Recognition of an AlpA family phage regulatory protein by an antibody Fv

The target was an AlpA family phage regulatory protein from Gammaproteobacteria, or possibly one domain of it.

Target sequence: MNSPFISLKETTAFTGLPRSTLIKHSKTGQFPPLIRLLGNRIAFVRADVQAWIDKRVNSTQEAA

The binder was an antibody Fv with a heavy chain (HC) and a light chain (LC).

Starting sequences: VH: EVQLVESGAEVKKPGASVKVSCKASGYLFILYDIHWVRQAPGQRLEWMGWIDTVDGETKYSQKFQDRVTITRDTSASTAYMELSSLRSEDTAIYYCARFEDFVIYDIFGRPREREDYWGQGTLVTVSS VL: QSALTQPASVSGSPGQSITISCTGTSSDVRRMNYVSWFQQHPGKAPKLMLYDVSKRASGVSSRFSGSKSGNTASLTISGLQAEDEADYYCSSRGRGNTHVFGGGTKLTVL

This is the structural model for those sequences.
């Protein structure tokens, strides 16, 4: 069920960010690095995306 | 397989404009910038500019910035370079190219060696 | 405005090593960390050989190596072969992912 890799499409659904934003932020180091799968498909490491989300959620709570 | 296929050769008169297309296939178009490089017969390579295919942001060489416009159509996976106010010294082969300028990793976490891909070149001849 | 200076030509015999230099202006020292080298055979598009001074592009023979000292980058080709005869261009990447190419060096294998 939970592949260690999360596709661009799945990542957009998971984060609420558009594909273009994910690619741009990944290129600038503001989002996890891009992974090239077989067949030239592009993905992220699922755990990295979750950690990125968790950091943002924790930041919001702490800023309060 | 990654390919960049450019439009055909063009013959233009001085003062005209030319628009060269570059159709990409075999990869996600918005993942990579597209660069334009020209080469006059027997001369050096000249970088003209690039476009960020994600958002359409461009950067141009100072030499060409007043005359070049680079655009893209993401639905067609195609980049375009338009050069206006043509002169005889604009006679050259115009290449589009996909350079890698960021790191992509494999499934083992190792950085990939970079690849470049070039179009076949479009000869633009400017003569009266 | 940056400029990259290369020798117009170099030559070597099969089996030898040769080095092609690429020198930036005095303001280019940091930009010389982002030098790439391209090989171009007659009638063909260029092909990336090295990037970031010394990293080999995919599929490029270990006979090709790169280095820099100050504002001068160098491409070294060891074990010269006839197929290495080509034009070689350096380029540097600057602010905003801009590029400048050197004037090119014609390598002749004698």
């Amino acid at each position: 069920m939970n592949s260690p890799f999360i596709s661009l499409k799945e990542t957009t659904a998971f984060t609420g960010l558009p594909r273009s934003t994910l690619i741009k932020h990944s290129k600038t180091g503001q989002f996890p690095p891009l992974i090239r799968l077989l067949g030239n498909r592009i993905a992220f490491v699922r755990a990295d995306v979750q950690a990125w989300i968790d950091k943002r959620v924790n930041s919001t709570q702490e800023a309060a | 397989e990654v390919q960049l296929v450019e439009s055909g050769a063009e013959v233009k008169k001085p003062g005209a404009s030319v628009k060269v297309s570059c159709k990409a296939s075999g990869y996600l178009f918005i993942l990579y910038d597209i660069h334009w490089v020209r080469q006059a017969p027997g001369q050096r390579l000249e970088w003209m500019g690039w476009i960020d295919t994600v958002d359409g942001e461009t950067k141009y060489s100072q030499k060409f910035q007043d005359r070049v416009t680079i655009t893209r159509d993401t639905s067609a996976s195609t980049a375009y370079m338009e050069l206006s106010s043509l002169r005889s010294e604009d006679t050259a082969i115009y290449y589009c190219a996909r350079f890698e300028d960021f790191v992509i990793y494999d499934i083992f976490g190792r950085p990939r060696e970079r690849e470049d891909y070039w179009g076949q070149g479009t000869l633009v001849t400017v003569s009266s | 405005q940056s400029a990259l200076t290369q020798p117009a030509s170099v030559s070597g015999s099969p089996g030898q090593s040769i080095t092609i230099s690429c020198t930036g202006t005095s303001s280019d020292v940091r930009r010389m960390n982002y030098v790439s080298w391209f090989q171009q055979h007659p009638g063909k598009a260029p092909k990336l050989m090295l990037y970031d001074v010394s990293k080999r592009a995919s599929g490029v023979s270990s006979r090709f190596s790169g280095s820099k000292s100050g504002n001068t980058a160098s491409l070294t080709i060891s074990g010269l072969q006839a197929e290495d005869e080509a034009d070689y261009y350096c380029s540097s990447r600057g602010r905003g992912n801009t590029h400048v190419f050197g004037g090119g060096t014609k390598l002749t294998v004698l």

The site on the target comprised a helical part (Leu8, Arg19, Ser20, Ile23, Lys24, Lys27), a loop (Pro33, Leu34) and strands (Phe5, Ile35, Arg36, Leu37, Asn40, Ile42). Below, binder residues are marked HC or LC and numbered sequentially along each chain; unmarked residues belong to the target. All structures and outcomes were predicted by computation, and none was measured in an assay.

With HC L28M and L31M, the Fv was predicted to bind worse than the starting design, which remained the current lead. Two branched CDR-H1 side chains became flexible methionines, but neither design could be placed reliably on the target, so contacts offered no explanation.

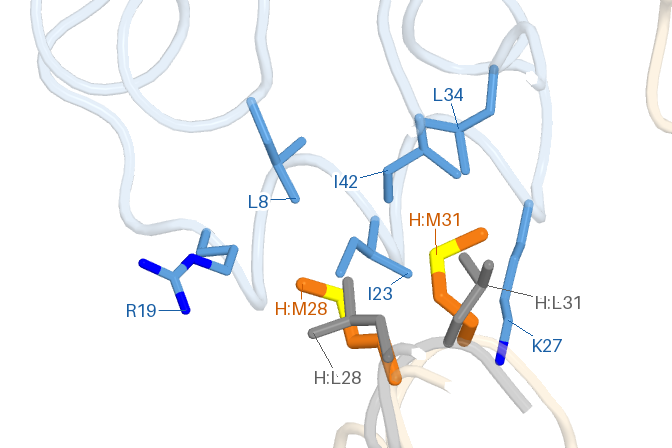
HC L28M and L31M near target Arg19, Ile23, Lys27 and Ile42, with old side chains gray, new ones orange and target residues blue. In every panel, a dashed line is a polar contact in that particular model; the description keeps to bonds found in a majority of the models.

For the HC V54D and R112Y mutant, the modelled interface was far better, and it became the current lead. A defined binding mode emerged, in which HC Asp54 of CDR-H2 formed a salt bridge with Arg19 and rested against Ser20, while HC Tyr112 of CDR-H3 lay against Arg36. Adding an acid and removing a positive charge plausibly both suited this basic surface.

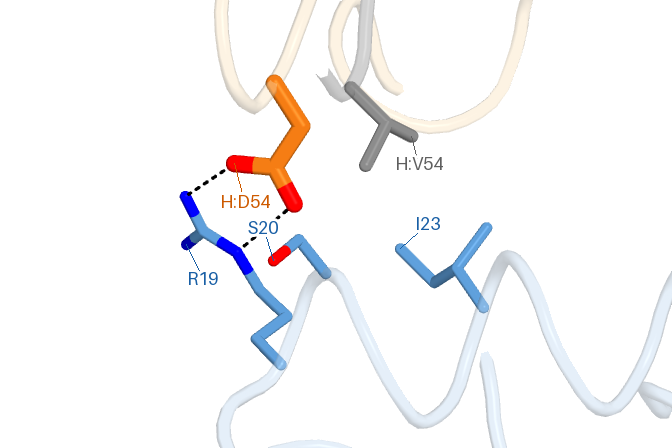
HC V54D with target Arg19, Ser20 and Ile23.

The prediction for HC D54V, Y105K and I107L was that binding deteriorated sharply. No dependable placement survived. The mutations removed the acid paired with Arg19, put a charge where HC Tyr105 had covered Pro33, and reshaped the side chain touching Phe5.

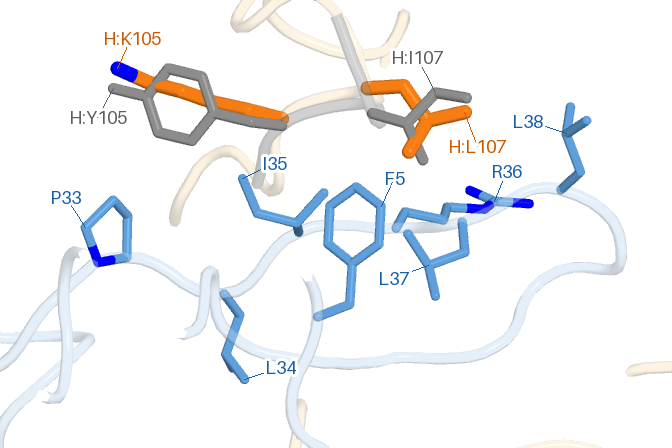
HC Y105K and I107L with target Phe5 and Pro33 through Leu38.

Versus the current lead, the HC I30D and D55L mutant was predicted to be much the weaker binder. HC Ile30 had leaned on Arg19, and HC Asp55 had paired with Lys24. Without them the model found no clear binding mode, suggesting that an acid at HC position 30 could not make up for those contacts.

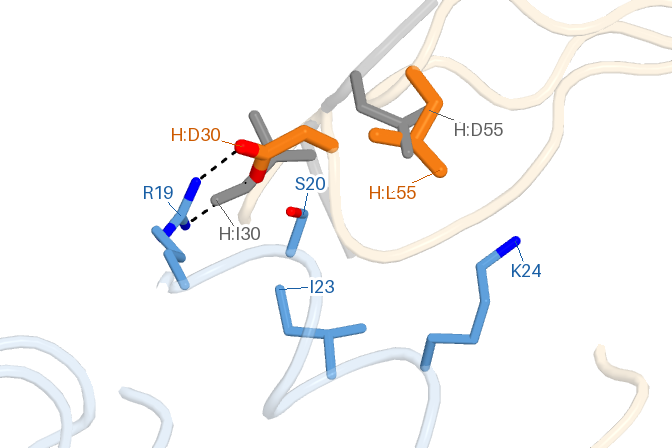
HC I30D and D55L with target Arg19, Ser20, Ile23 and Lys24.

When HC G26N and F102S were introduced, the Fv was expected to bind far worse, and its position became uncertain. The backbone of HC Gly26 had hydrogen-bonded to Asn40, and HC Phe102 had lain across Lys27 and Leu34. Either reduced backbone freedom or loss of the ring could have been responsible.

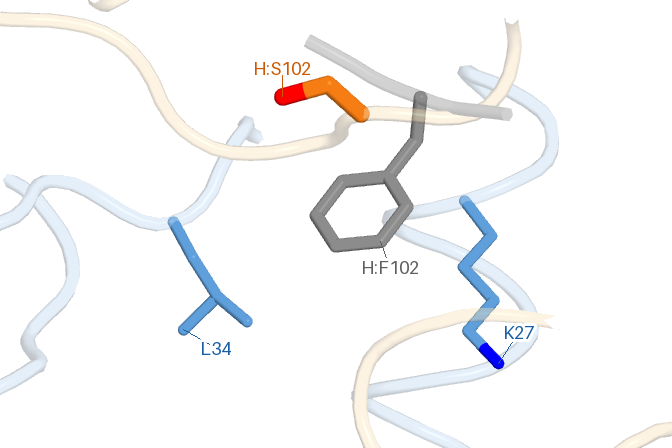
HC F102S with target Lys27 and Leu34.

For HC Y32F, F102I and Y105K, the computed interface was far worse and no longer well defined. HC Tyr32, previously hydrogen-bonded to Arg36, lost its hydroxyl, the ring over Lys27 and Leu34 disappeared, and lysine again replaced the tyrosine beside Pro33.

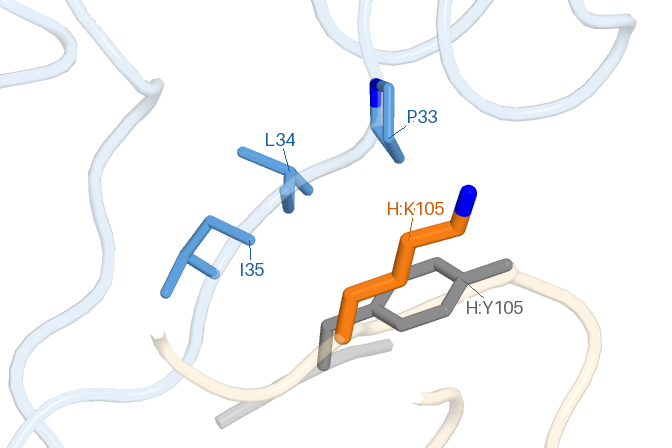
HC Y105K with target Pro33, Leu34 and Ile35.

The result for HC L31I and Y105L was that predicted binding improved, and this mutant became the current lead. HC Ile31 kept the leucine's contacts with Ile23 and Ile42 and its backbone hydrogen bond to Lys27. HC Leu105 retained the contact with Pro33 and the strand-like backbone pairing with Leu34 and Arg36, and also reached Ile35. That aliphatic fit may have helped, although HC Ile104 lost touch with Ile35, as did HC Phe102 with Leu34.

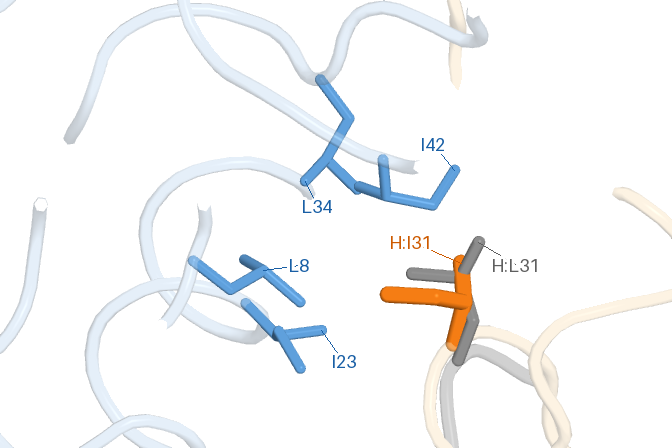
HC L31I with target Leu8, Ile23, Leu34 and Ile42.

Against the current lead, HC D54K with I107L was modelled as a far weaker binder, lacking a settled orientation. Lysine probably turned attraction to Arg19 into repulsion. Leucine may also have disturbed the fit that HC Ile107 had made with Phe5 and Leu37.

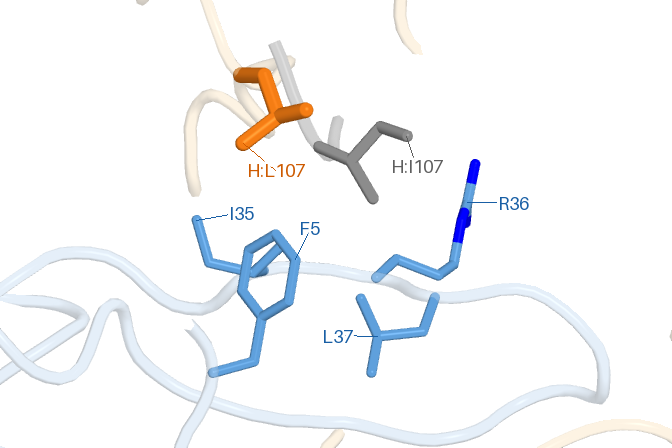
HC I107L, superimposed on the earlier design's pose, with target Phe5, Ile35, Arg36 and Leu37.

With HC E57Y and F102A, the Fv was predicted to bind far worse and could not be positioned with confidence. HC Glu57 had formed a salt bridge with Lys24, and HC Phe102 had rested on Lys27. Tyrosine lacked the charge for the first role, and alanine presumably the reach for the second.

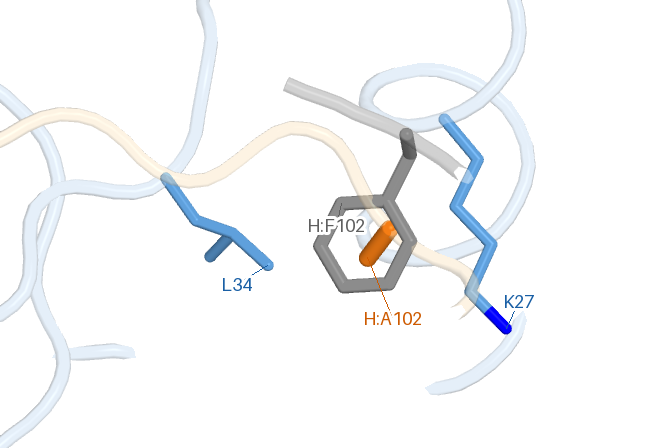
HC F102A with target Lys27 and Leu34.

For the HC I31Y and L105V mutant, the modelled interface was much poorer, with no reliable geometry. Tyrosine may have been too bulky for the space beside Ile23 and Ile42, or valine too short to span Pro33 and Ile35.

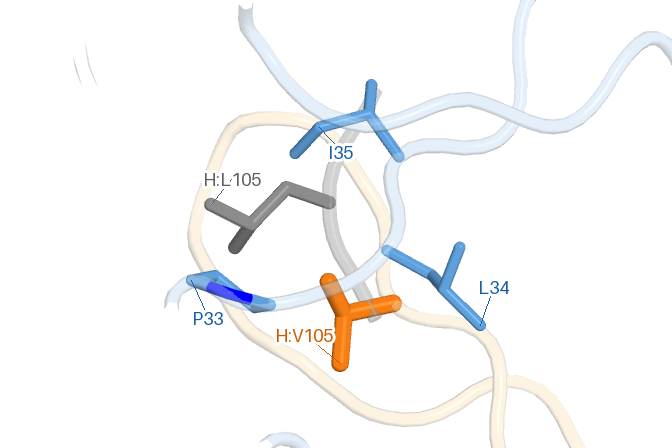
HC L105V with target Pro33, Leu34 and Ile35.

The forecast for HC D55S and I104V was a steep decline in binding. HC Ser55 lost both the salt bridge to Lys24 and the contact with Ser20, while HC Val104 still met Arg36 but no longer Leu34. The complex stayed defined, yet the shorter side chains apparently left both parts of the site less well engaged.

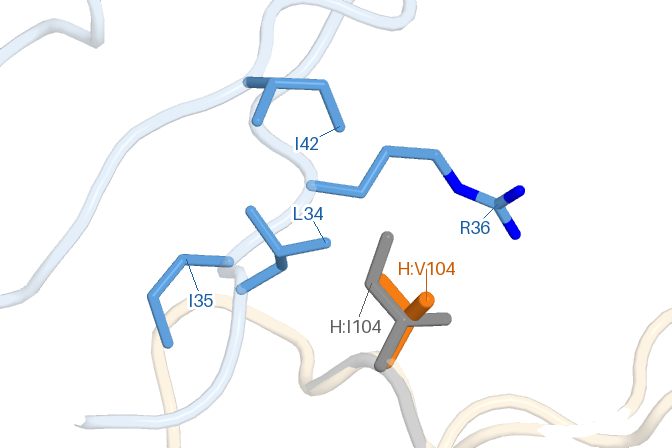
HC I104V with target Leu34, Ile35, Arg36 and Ile42.

Relative to the current lead, the HC I30T, D54G and Y112R mutant was expected to be far weaker. HC Thr30 only grazed Arg19 and Ile23, where isoleucine had fitted closely, and HC Gly54 gave up the Arg19 salt bridge. HC Arg112 still lay against Arg36, but brought like charges together and lacked the tyrosine's hydrogen bond to that residue's backbone. HC Leu28 also lost contact with Ile42.

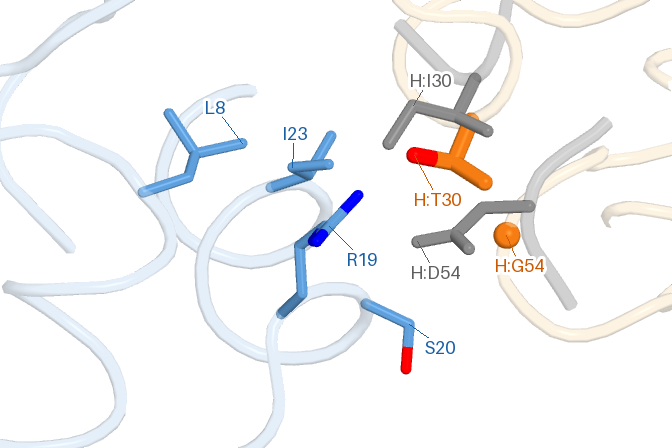
HC I30T and D54G with target Leu8, Arg19, Ser20 and Ile23.

Once HC D33P, E57S and D106R were made, the Fv was computed to bind far worse, and its placement became unclear. HC Glu57 had paired with Lys24, whereas HC Asp33 had merely brushed Lys27, and HC Asp106 Ile35 and Arg36. Removing three acids and adding an arginine probably undermined the charge complementarity.

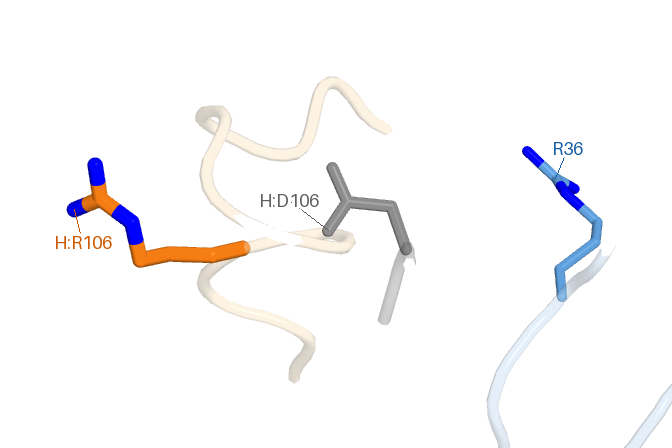
HC D106R, superimposed on the earlier design's pose, with target Arg36.

For HC F99L and E100Q together with LC M32Y, the predicted interface was better, and the mutant became the current lead. None of the new residues touched the target consistently, and of the old ones only HC Glu100 had grazed it, at Arg36. Direct contacts therefore did not explain the gain, although HC Phe102 regained Leu34, perhaps through an adjustment of CDR-H3.

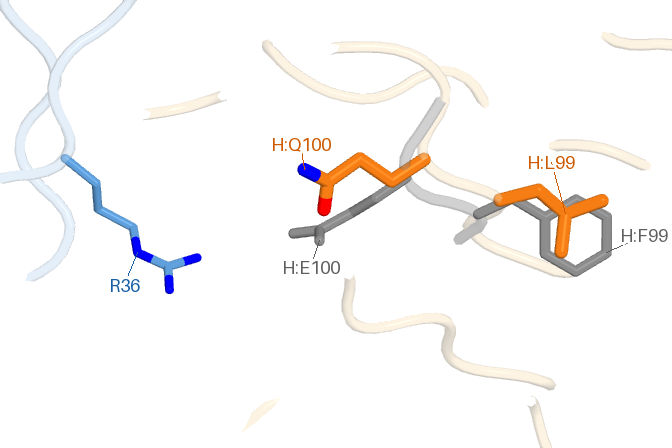
HC F99L and E100Q with target Arg36.

The outcome for HC D54I and I107Y was a large fall in predicted binding. HC Ile54 still touched Ser20 but could not pair with Arg19, while HC Tyr107 kept the contacts with Phe5 and Leu37. Elsewhere, HC Asp55 parted from Ser20 and HC Phe102 from Leu34. The missing salt bridge was a likely cause, though the larger ring may have contributed.

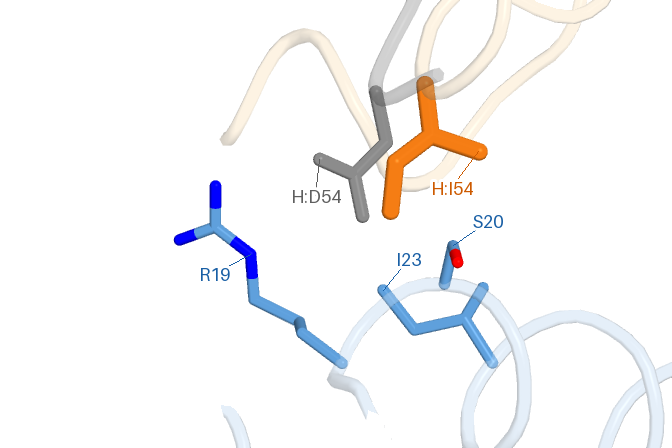
HC D54I with target Arg19, Ser20 and Ile23.

The best design overall carried HC L31I, V54D, F99L, E100Q, Y105L and R112Y, with LC M32Y. It had a confidently modelled interface and was predicted to bind far better than the starting Fv.

Final sequences: VH: EVQLVESGAEVKKPGASVKVSCKASGYLFIIYDIHWVRQAPGQRLEWMGWIDTDDGETKYSQKFQDRVTITRDTSASTAYMELSSLRSEDTAIYYCARLQDFVILDIFGRPYEREDYWGQGTLVTVSS VL: QSALTQPASVSGSPGQSITISCTGTSSDVRRYNYVSWFQQHPGKAPKLMLYDVSKRASGVSSRFSGSKSGNTASLTISGLQAEDEADYYCSSRGRGNTHVFGGGTKLTVL

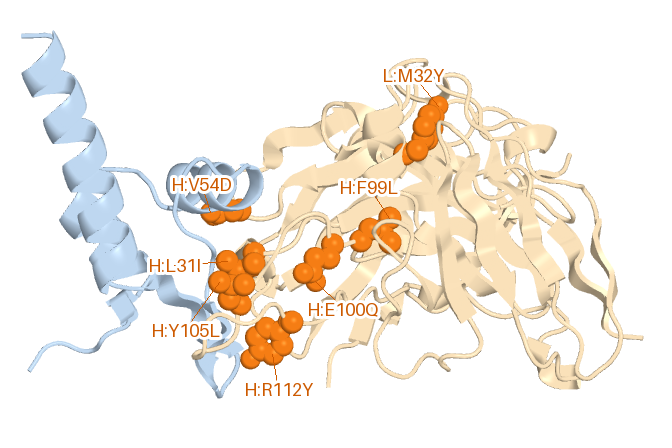
The final complex, with the target pale blue, the binder pale orange and side chains that differ from the start as orange spheres.

The predictions favored a heavy chain that met the target's basic helical face with acids: HC Asp54 for Arg19, HC Asp52, Asp55 and Glu57 for Lys24, and HC Asp33 for Lys27. Beside these, aliphatic HC Leu28, Ile30 and Ile31 covered the target's Arg19, Ile23 and Ile42. Along the loop and strands, they favored backbone pairing at HC Leu105, flanked by nonpolar HC Phe102, Ile104 and Ile107, with HC Tyr112 and HC Glu115 engaging Arg36.

Because mutations always came in groups, the preference at any single position remained an inference. Taken together, the predictions argued against removing the CDR-H2 acids, placing positive charges at HC positions 54, 105, 106 or 112, trimming the final design's side chains at HC positions 30, 102, 104 or 105, and putting a bulky ring at HC position 31.